# Tuning a minibinder against DarP, swap by swap

The target was the dual-action ribosomal maturation protein DarP from Betaproteobacteria: MEDDDFISKTRRKKQSHDIQSLGVALTKLSAEQLARFNLPETLLDALIEAKRFTKHEAVRRHAQYIGRIMRDMDVEPIAAQLAALNAPTNRDTALFHLAERWRTDLMADPSTIPAFALEFPGVDERRLSDLIEAAKKERAAEKPPKHFRELFHVINDAVRKGQA

The starting design was a 73-residue minibinder: MSLVERFFDPSDTSPTNMELRSDFYAWNPGNSTLESLLRAARNMIEDADPDDAEEIAVLERVRDRLEAAIAAQ

The site on DarP combined exposed aromatic rings (Phe96, Phe148, Phe152), charged helical residues (including Glu100, Arg103, Arg139 and Arg149) and a loop carrying Pro144 and Pro145. The binder laid helix 2 across the rings and charges, while its helix 3 met the two prolines.

All structures and outcomes here were predicted computationally, and none was checked by experiment. Each round began from the best design so far, called the reference, and was judged against it.

## 1. Asn28→Leu

The Asn28→Leu variant was predicted to bind about as strongly as the reference, here the starting design. Neither side chain at this binder loop position held a lasting contact with DarP. Elsewhere, binder Asp51 lost its hydrogen bond and packing with target His56, at no apparent cost. The swap was not kept.

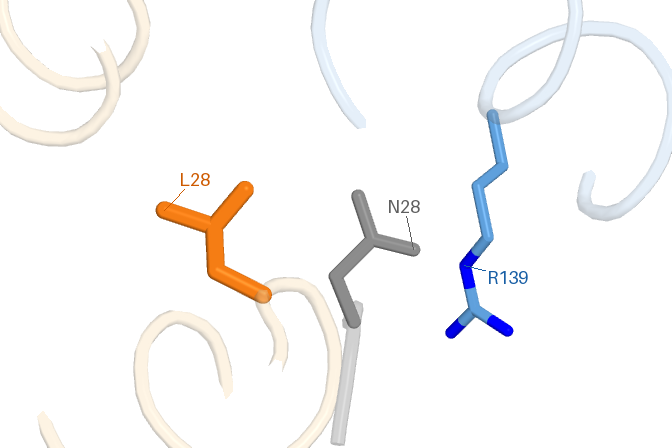
Asn28→Leu near target Arg139, with the old side chain in gray, the new one in orange and the target's residues in blue. Only one of the repeated predictions is pictured each time, with dashes for its possible hydrogen bonds; the text counts only contacts that most of the models share.

## 2. Leu20→Ile/Asp51→Phe

What Leu20→Ile/Asp51→Phe did to predicted binding was reduce it. In binder helix 2, isoleucine grazed target Arg149 just as leucine had. The binder's loop residue Asp51 had hydrogen-bonded and packed with target His56 and formed a salt bridge with Arg60, whereas uncharged phenylalanine found no steady partner. The swaps came together, so neither could be blamed alone, and both were dropped.

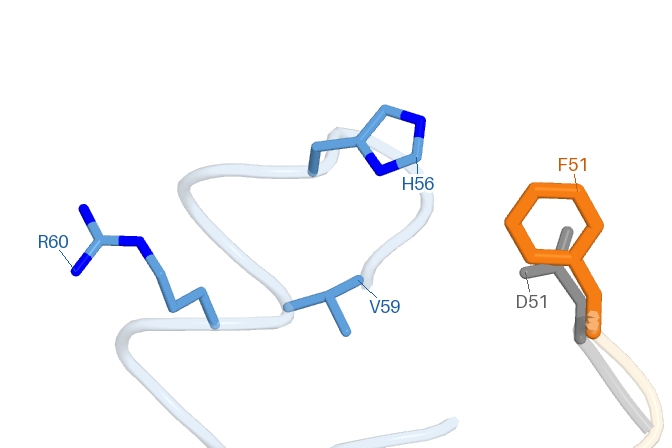
Asp51→Phe with target His56, Val59 and Arg60.

## 3. Glu19→Gln/Ser22→Ile

The Glu19→Gln/Ser22→Ile variant, set against the reference, was modelled as a far weaker binder. In binder helix 2, Glu19 had rested on target Phe152, while Ser22 had fitted against target Phe96 and Glu100 and hydrogen-bonded to Glu100 and Arg103. The variant could not be placed reliably on DarP and was discarded. Losing the serine hydroxyl, adding branched bulk or removing the glutamate's charge could each have contributed.

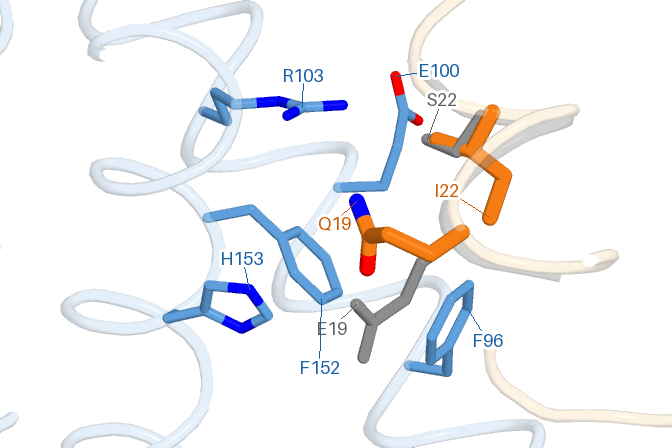
Glu19→Gln/Ser22→Ile with target Phe96, Glu100, Arg103, Phe152 and His153.

## 4. Ala26→Leu

The Ala26→Leu variant was expected to bind less tightly than the reference. Leucine preserved this helix 2 position's backbone hydrogen bond to target Arg139 and its packing against Phe148. It also reached target Glu100, but binder Ser22 stopped packing there. The larger side chain probably crowded a snug spot, gaining one contact at a neighbour's expense. The reference stood.

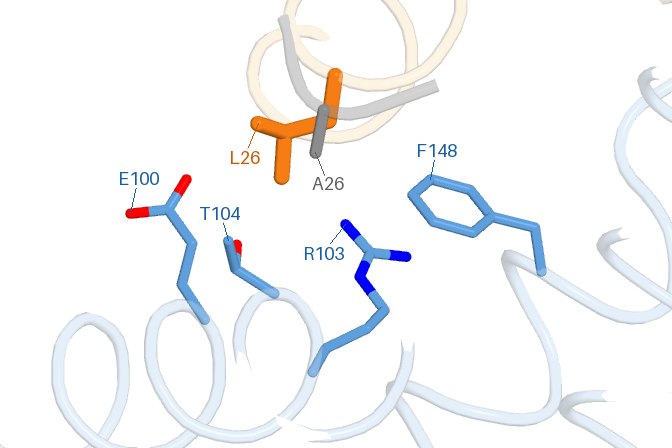
Ala26→Leu with target Glu100, Arg103, Thr104 and Phe148.

## 5. Ser22→Lys

For this binder, Ser22→Lys was predicted to hinder binding severely. Serine's close fit among target Phe96, Glu100 and Arg103 gave way to a complex with no dependable arrangement. Lysine might seem a natural partner for Glu100, but it was probably too long for the space and would have brought positive charge near Arg103. Serine stayed.

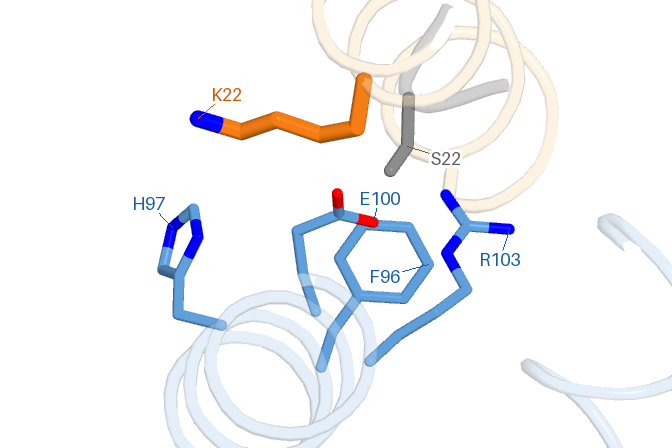
Ser22→Lys with target Phe96, His97, Glu100 and Arg103.

## 6. Glu19→His

Computed binding after Glu19→His was far worse than that of the reference. Glutamate had lain against target Phe152; with histidine, the binder's position became uncertain. A rigid, mostly neutral ring may have been a poor substitute for a flexible chain with an acidic tip, and the swap was rejected.

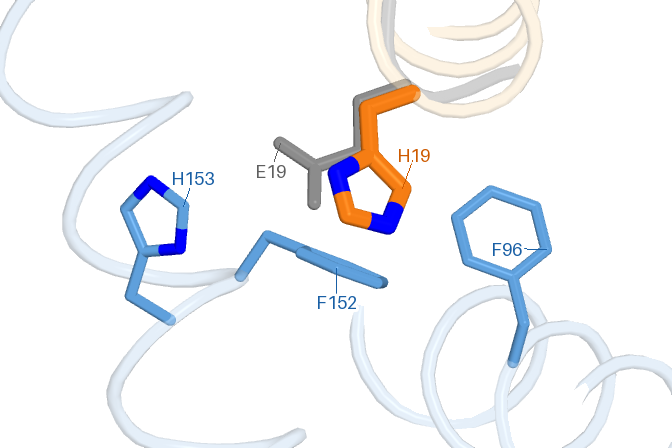
Glu19→His with target Phe96, Phe152 and His153.

## 7. Leu20→Glu

The Leu20→Glu variant was predicted to bind far less strongly than the reference. Leucine had only brushed target Arg149, and the variant yielded no trustworthy complex, so the contacts did not explain the size of the loss. One possibility is that leucine supported the binder's own fold, where a charge would be costly. Leucine was retained.

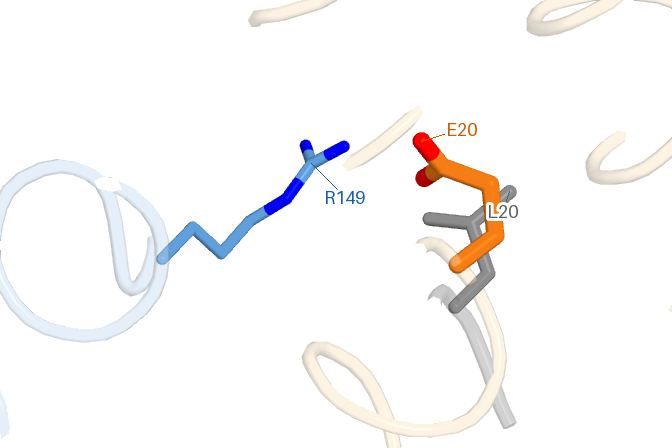
Leu20→Glu near target Arg149, with the variant laid onto the earlier design's pose.

## 8. Asp51→Gln

Asp51→Gln did essentially nothing to predicted binding. The binder loop gave up its links to target His56 and Arg60, and glutamine made only glancing contact with target Lys28 and Thr54. Those links therefore looked dispensable, which suggested that their loss alone did not account for round 2. The reference was unchanged.

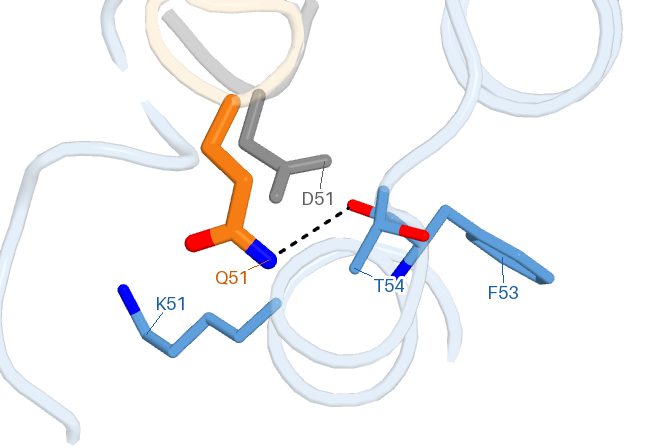
Asp51→Gln with target Lys51, Phe53 and Thr54, the old binder laid onto the new pose.

## 9. Glu55→Gln

Set against the reference, the Glu55→Gln variant was a weaker binder in the model. A salt bridge from binder helix 4 to target Arg149 became a hydrogen bond, and binder Asp51 again let go of target His56. Since glutamine has nearly the shape of glutamate, and the His56 contact had seemed expendable, the missing charge was the likelier cause. The swap was dropped.

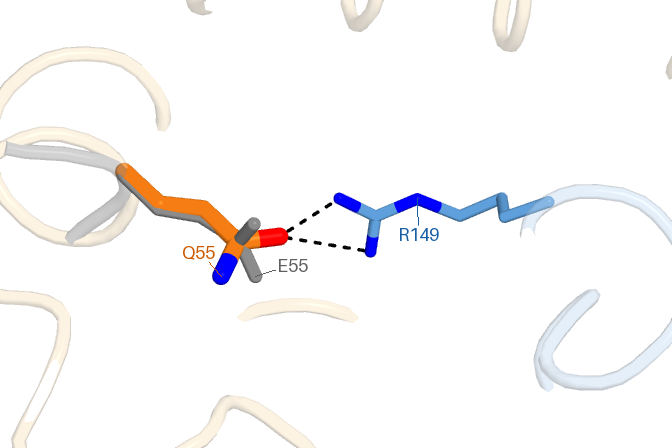
Glu55→Gln with target Arg149, the old binder laid onto the new pose.

## 10. Glu19→Tyr/Asn43→Lys

The Glu19→Tyr/Asn43→Lys variant was expected to bind far less tightly than the reference. Binder Glu19 had touched target Phe152, and Asn43 in binder helix 3 had touched target Pro144; afterwards no convincing placement emerged. A bulky ring at position 19 recalled round 6, but the lysine's share could not be separated out. Neither swap was kept.

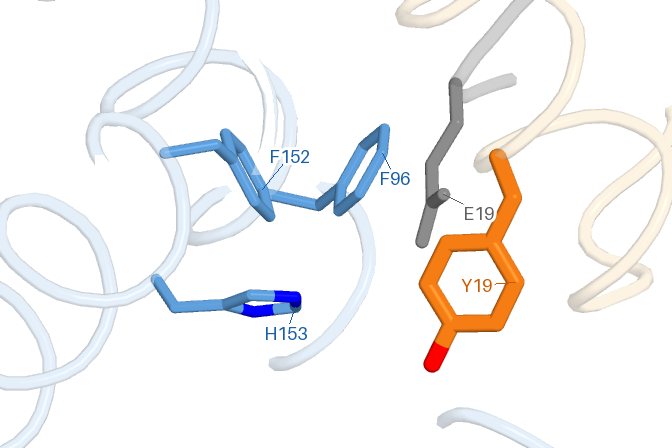
Glu19→Tyr with target Phe96, Phe152 and His153.

## 11. Ala26→Gly

Ala26→Gly was predicted to help binding, and this variant became the reference. Glycine kept the backbone hydrogen bond to target Arg139 but gave up packing against Phe148, and binder Asp51 lost its hold on target His56. Lost contacts did not explain a gain. However, glycine outperformed alanine and alanine outperformed leucine, suggesting that less bulk let helix 2 settle more comfortably, even though glycine usually destabilizes helices.

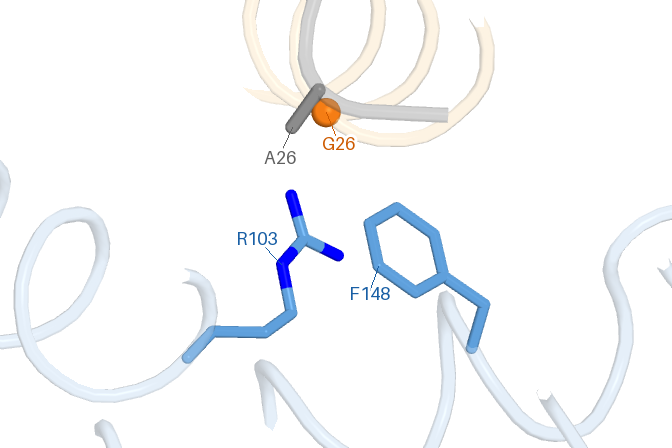
Ala26→Gly with target Arg103 and Phe148.

## 12. Arg21→Val/Gly26→Ala

Modelled binding after Arg21→Val/Gly26→Ala was far worse than that of the reference. No reliable complex formed, and both swaps were discarded. Alanine reversed the previous gain at the position bonded to target Arg139, but the starting design had tolerated it, which implicated valine as well. Binder Arg21 had no steady target contact, so valine may have acted indirectly, as its branched side chain suits helices poorly.

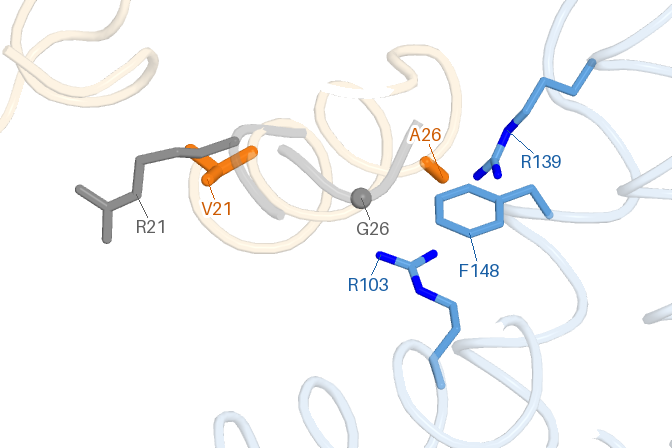
Arg21→Val/Gly26→Ala with target Arg103, Arg139 and Phe148, the variant laid onto the earlier design's pose.

## 13. Glu19→Asp

The Glu19→Asp variant was computed to bind far less strongly than the reference. In that reference, binder Glu19 both leaned on target Phe152 and hydrogen-bonded to His153. Aspartate, with the same charge but one methylene fewer, merely skimmed those residues and target Phe96. Charge alone was apparently not enough without the reach, and glutamate stayed.

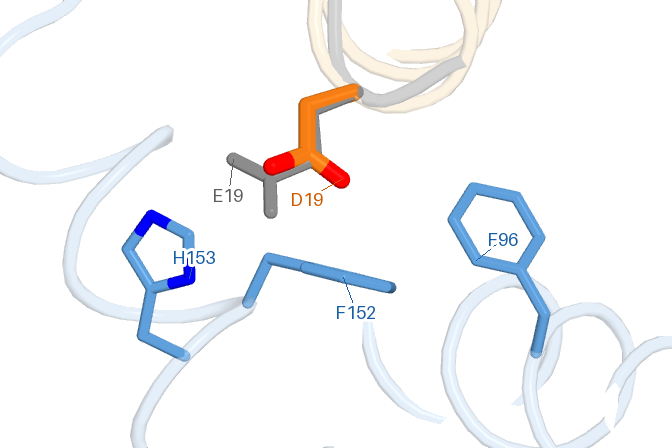
Glu19→Asp with target Phe96, Phe152 and His153, the old binder laid onto the new pose.

## 14. Asp47→Glu

The effect of Asp47→Glu on predicted binding was negligible. In the reference, this helix 3 aspartate only just reached target Pro144, whereas the longer glutamate packed against it. Fuller contact there seemed to be worth little, and the swap was not carried forward.

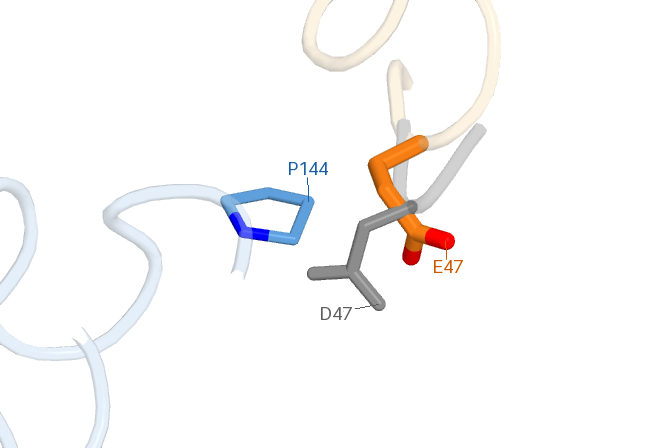
Asp47→Glu with target Pro144.

## 15. Met18→Phe

The Met18→Phe variant, compared with the reference, was predicted to be a much weaker binder. Methionine in binder helix 2 had nestled against target Phe96, but phenylalanine left the binder without a well-defined position. Although aromatic rings can pair well, a flexible methionine may have fitted where a rigid ring could not. The reference stood.

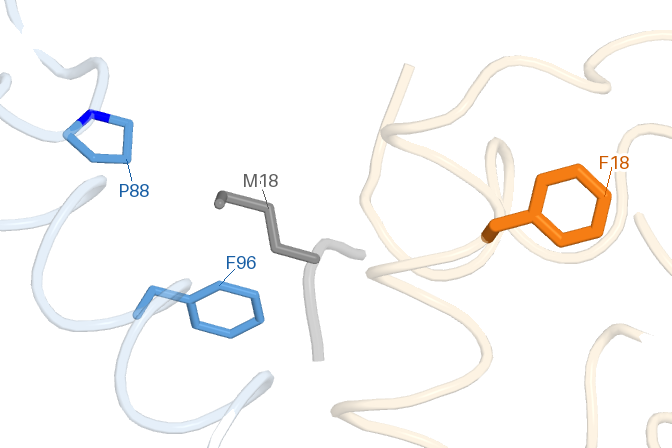
Met18→Phe with target Pro88 and Phe96, the variant laid onto the earlier design's pose.

## 16. Trp27→Phe

The Trp27→Phe variant was expected to bind more tightly than the reference, and replaced it. Phenylalanine in binder helix 2 preserved tryptophan's packing against target Glu138, Arg139, Pro145 and Phe148, and gained a backbone hydrogen bond to Arg139. The smaller ring plausibly covered the same patch while letting the backbone approach more closely.

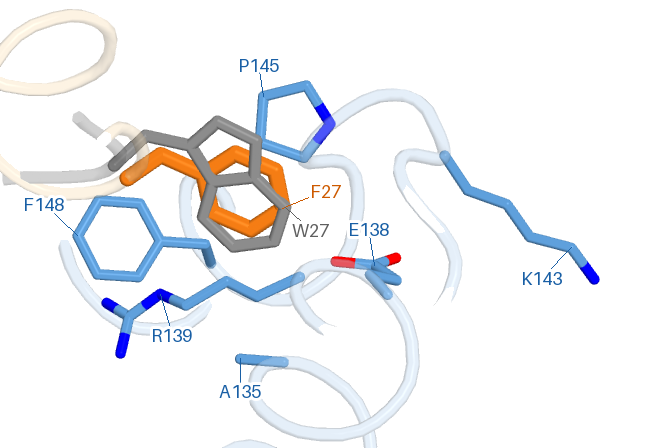
Trp27→Phe with target Ala135, Glu138, Arg139, Lys143, Pro145 and Phe148.

## 17. Glu5→Asp/Ala40→Met

Glu5→Asp/Ala40→Met helped predicted binding, and both swaps were kept. Position 5 in binder helix 1 had no lasting target contact before or after. In helix 3, Ala40 had also lacked one, but methionine reached target Pro145, and binder Met44 gained packing against target Arg149. The added nonpolar contact was a plausible explanation, although neither swap was tested alone.

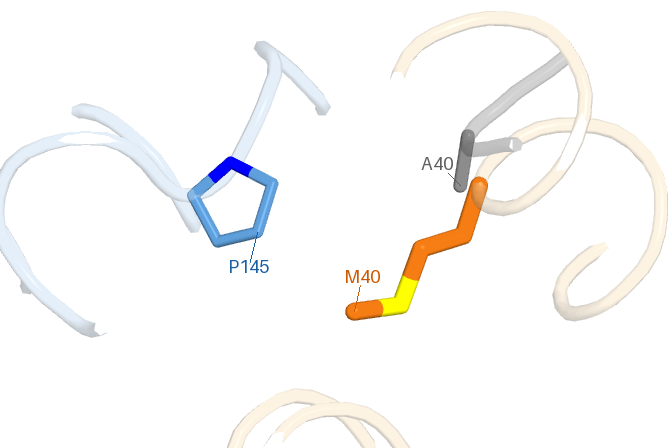
Ala40→Met with target Pro145.

## The resulting design

The best design carried Glu5→Asp/Ala26→Gly/Trp27→Phe/Ala40→Met: MSLVDRFFDPSDTSPTNMELRSDFYGFNPGNSTLESLLRMARNMIEDADPDDAEEIAVLERVRDRLEAAIAAQ

It was predicted to bind far better than the starting design, and its interface was modelled with confidence.

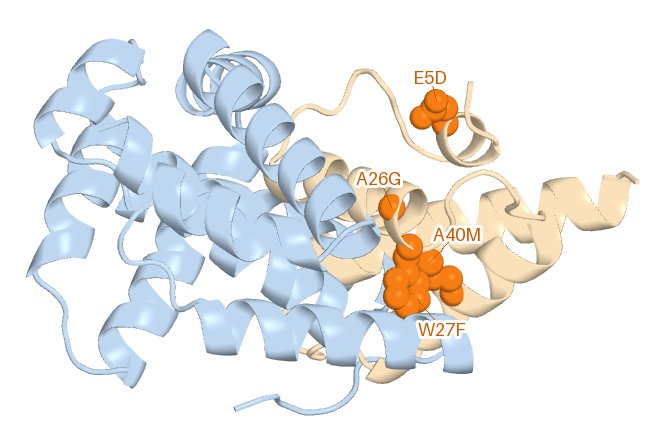
The whole final complex, with the target in pale blue, the binder in pale orange and the side chains that differ from the start as orange spheres.

## What DarP wants from a binder

The predictions favored a closely fitted helix 2. That meant flexible Met18 against target Phe96, full-length Glu19 reaching target Phe152, and small, polar Ser22 bonding to target Glu100 and Arg103. Further along the binder, glycine did best at position 26 and phenylalanine outdid tryptophan at 27, both making backbone hydrogen bonds to target Arg139.

Around this core, the favored design met the target's arginines with acids: binder Glu55 paired with Arg149, and binder Asp23, which was never varied, with Arg103 and Arg149. Binder Met40 and Met44 supplied nonpolar cover for target Pro145.

The predictions argued against bulk at binder positions 22 and 26, a ring at 18, a ring or shorter chain at 19, and neutralizing 55. They also disfavored glutamate at 20 and, apparently, valine at 21, although those positions had little or no target contact. The single swaps tried at 28, 47 and 51 made little predicted difference.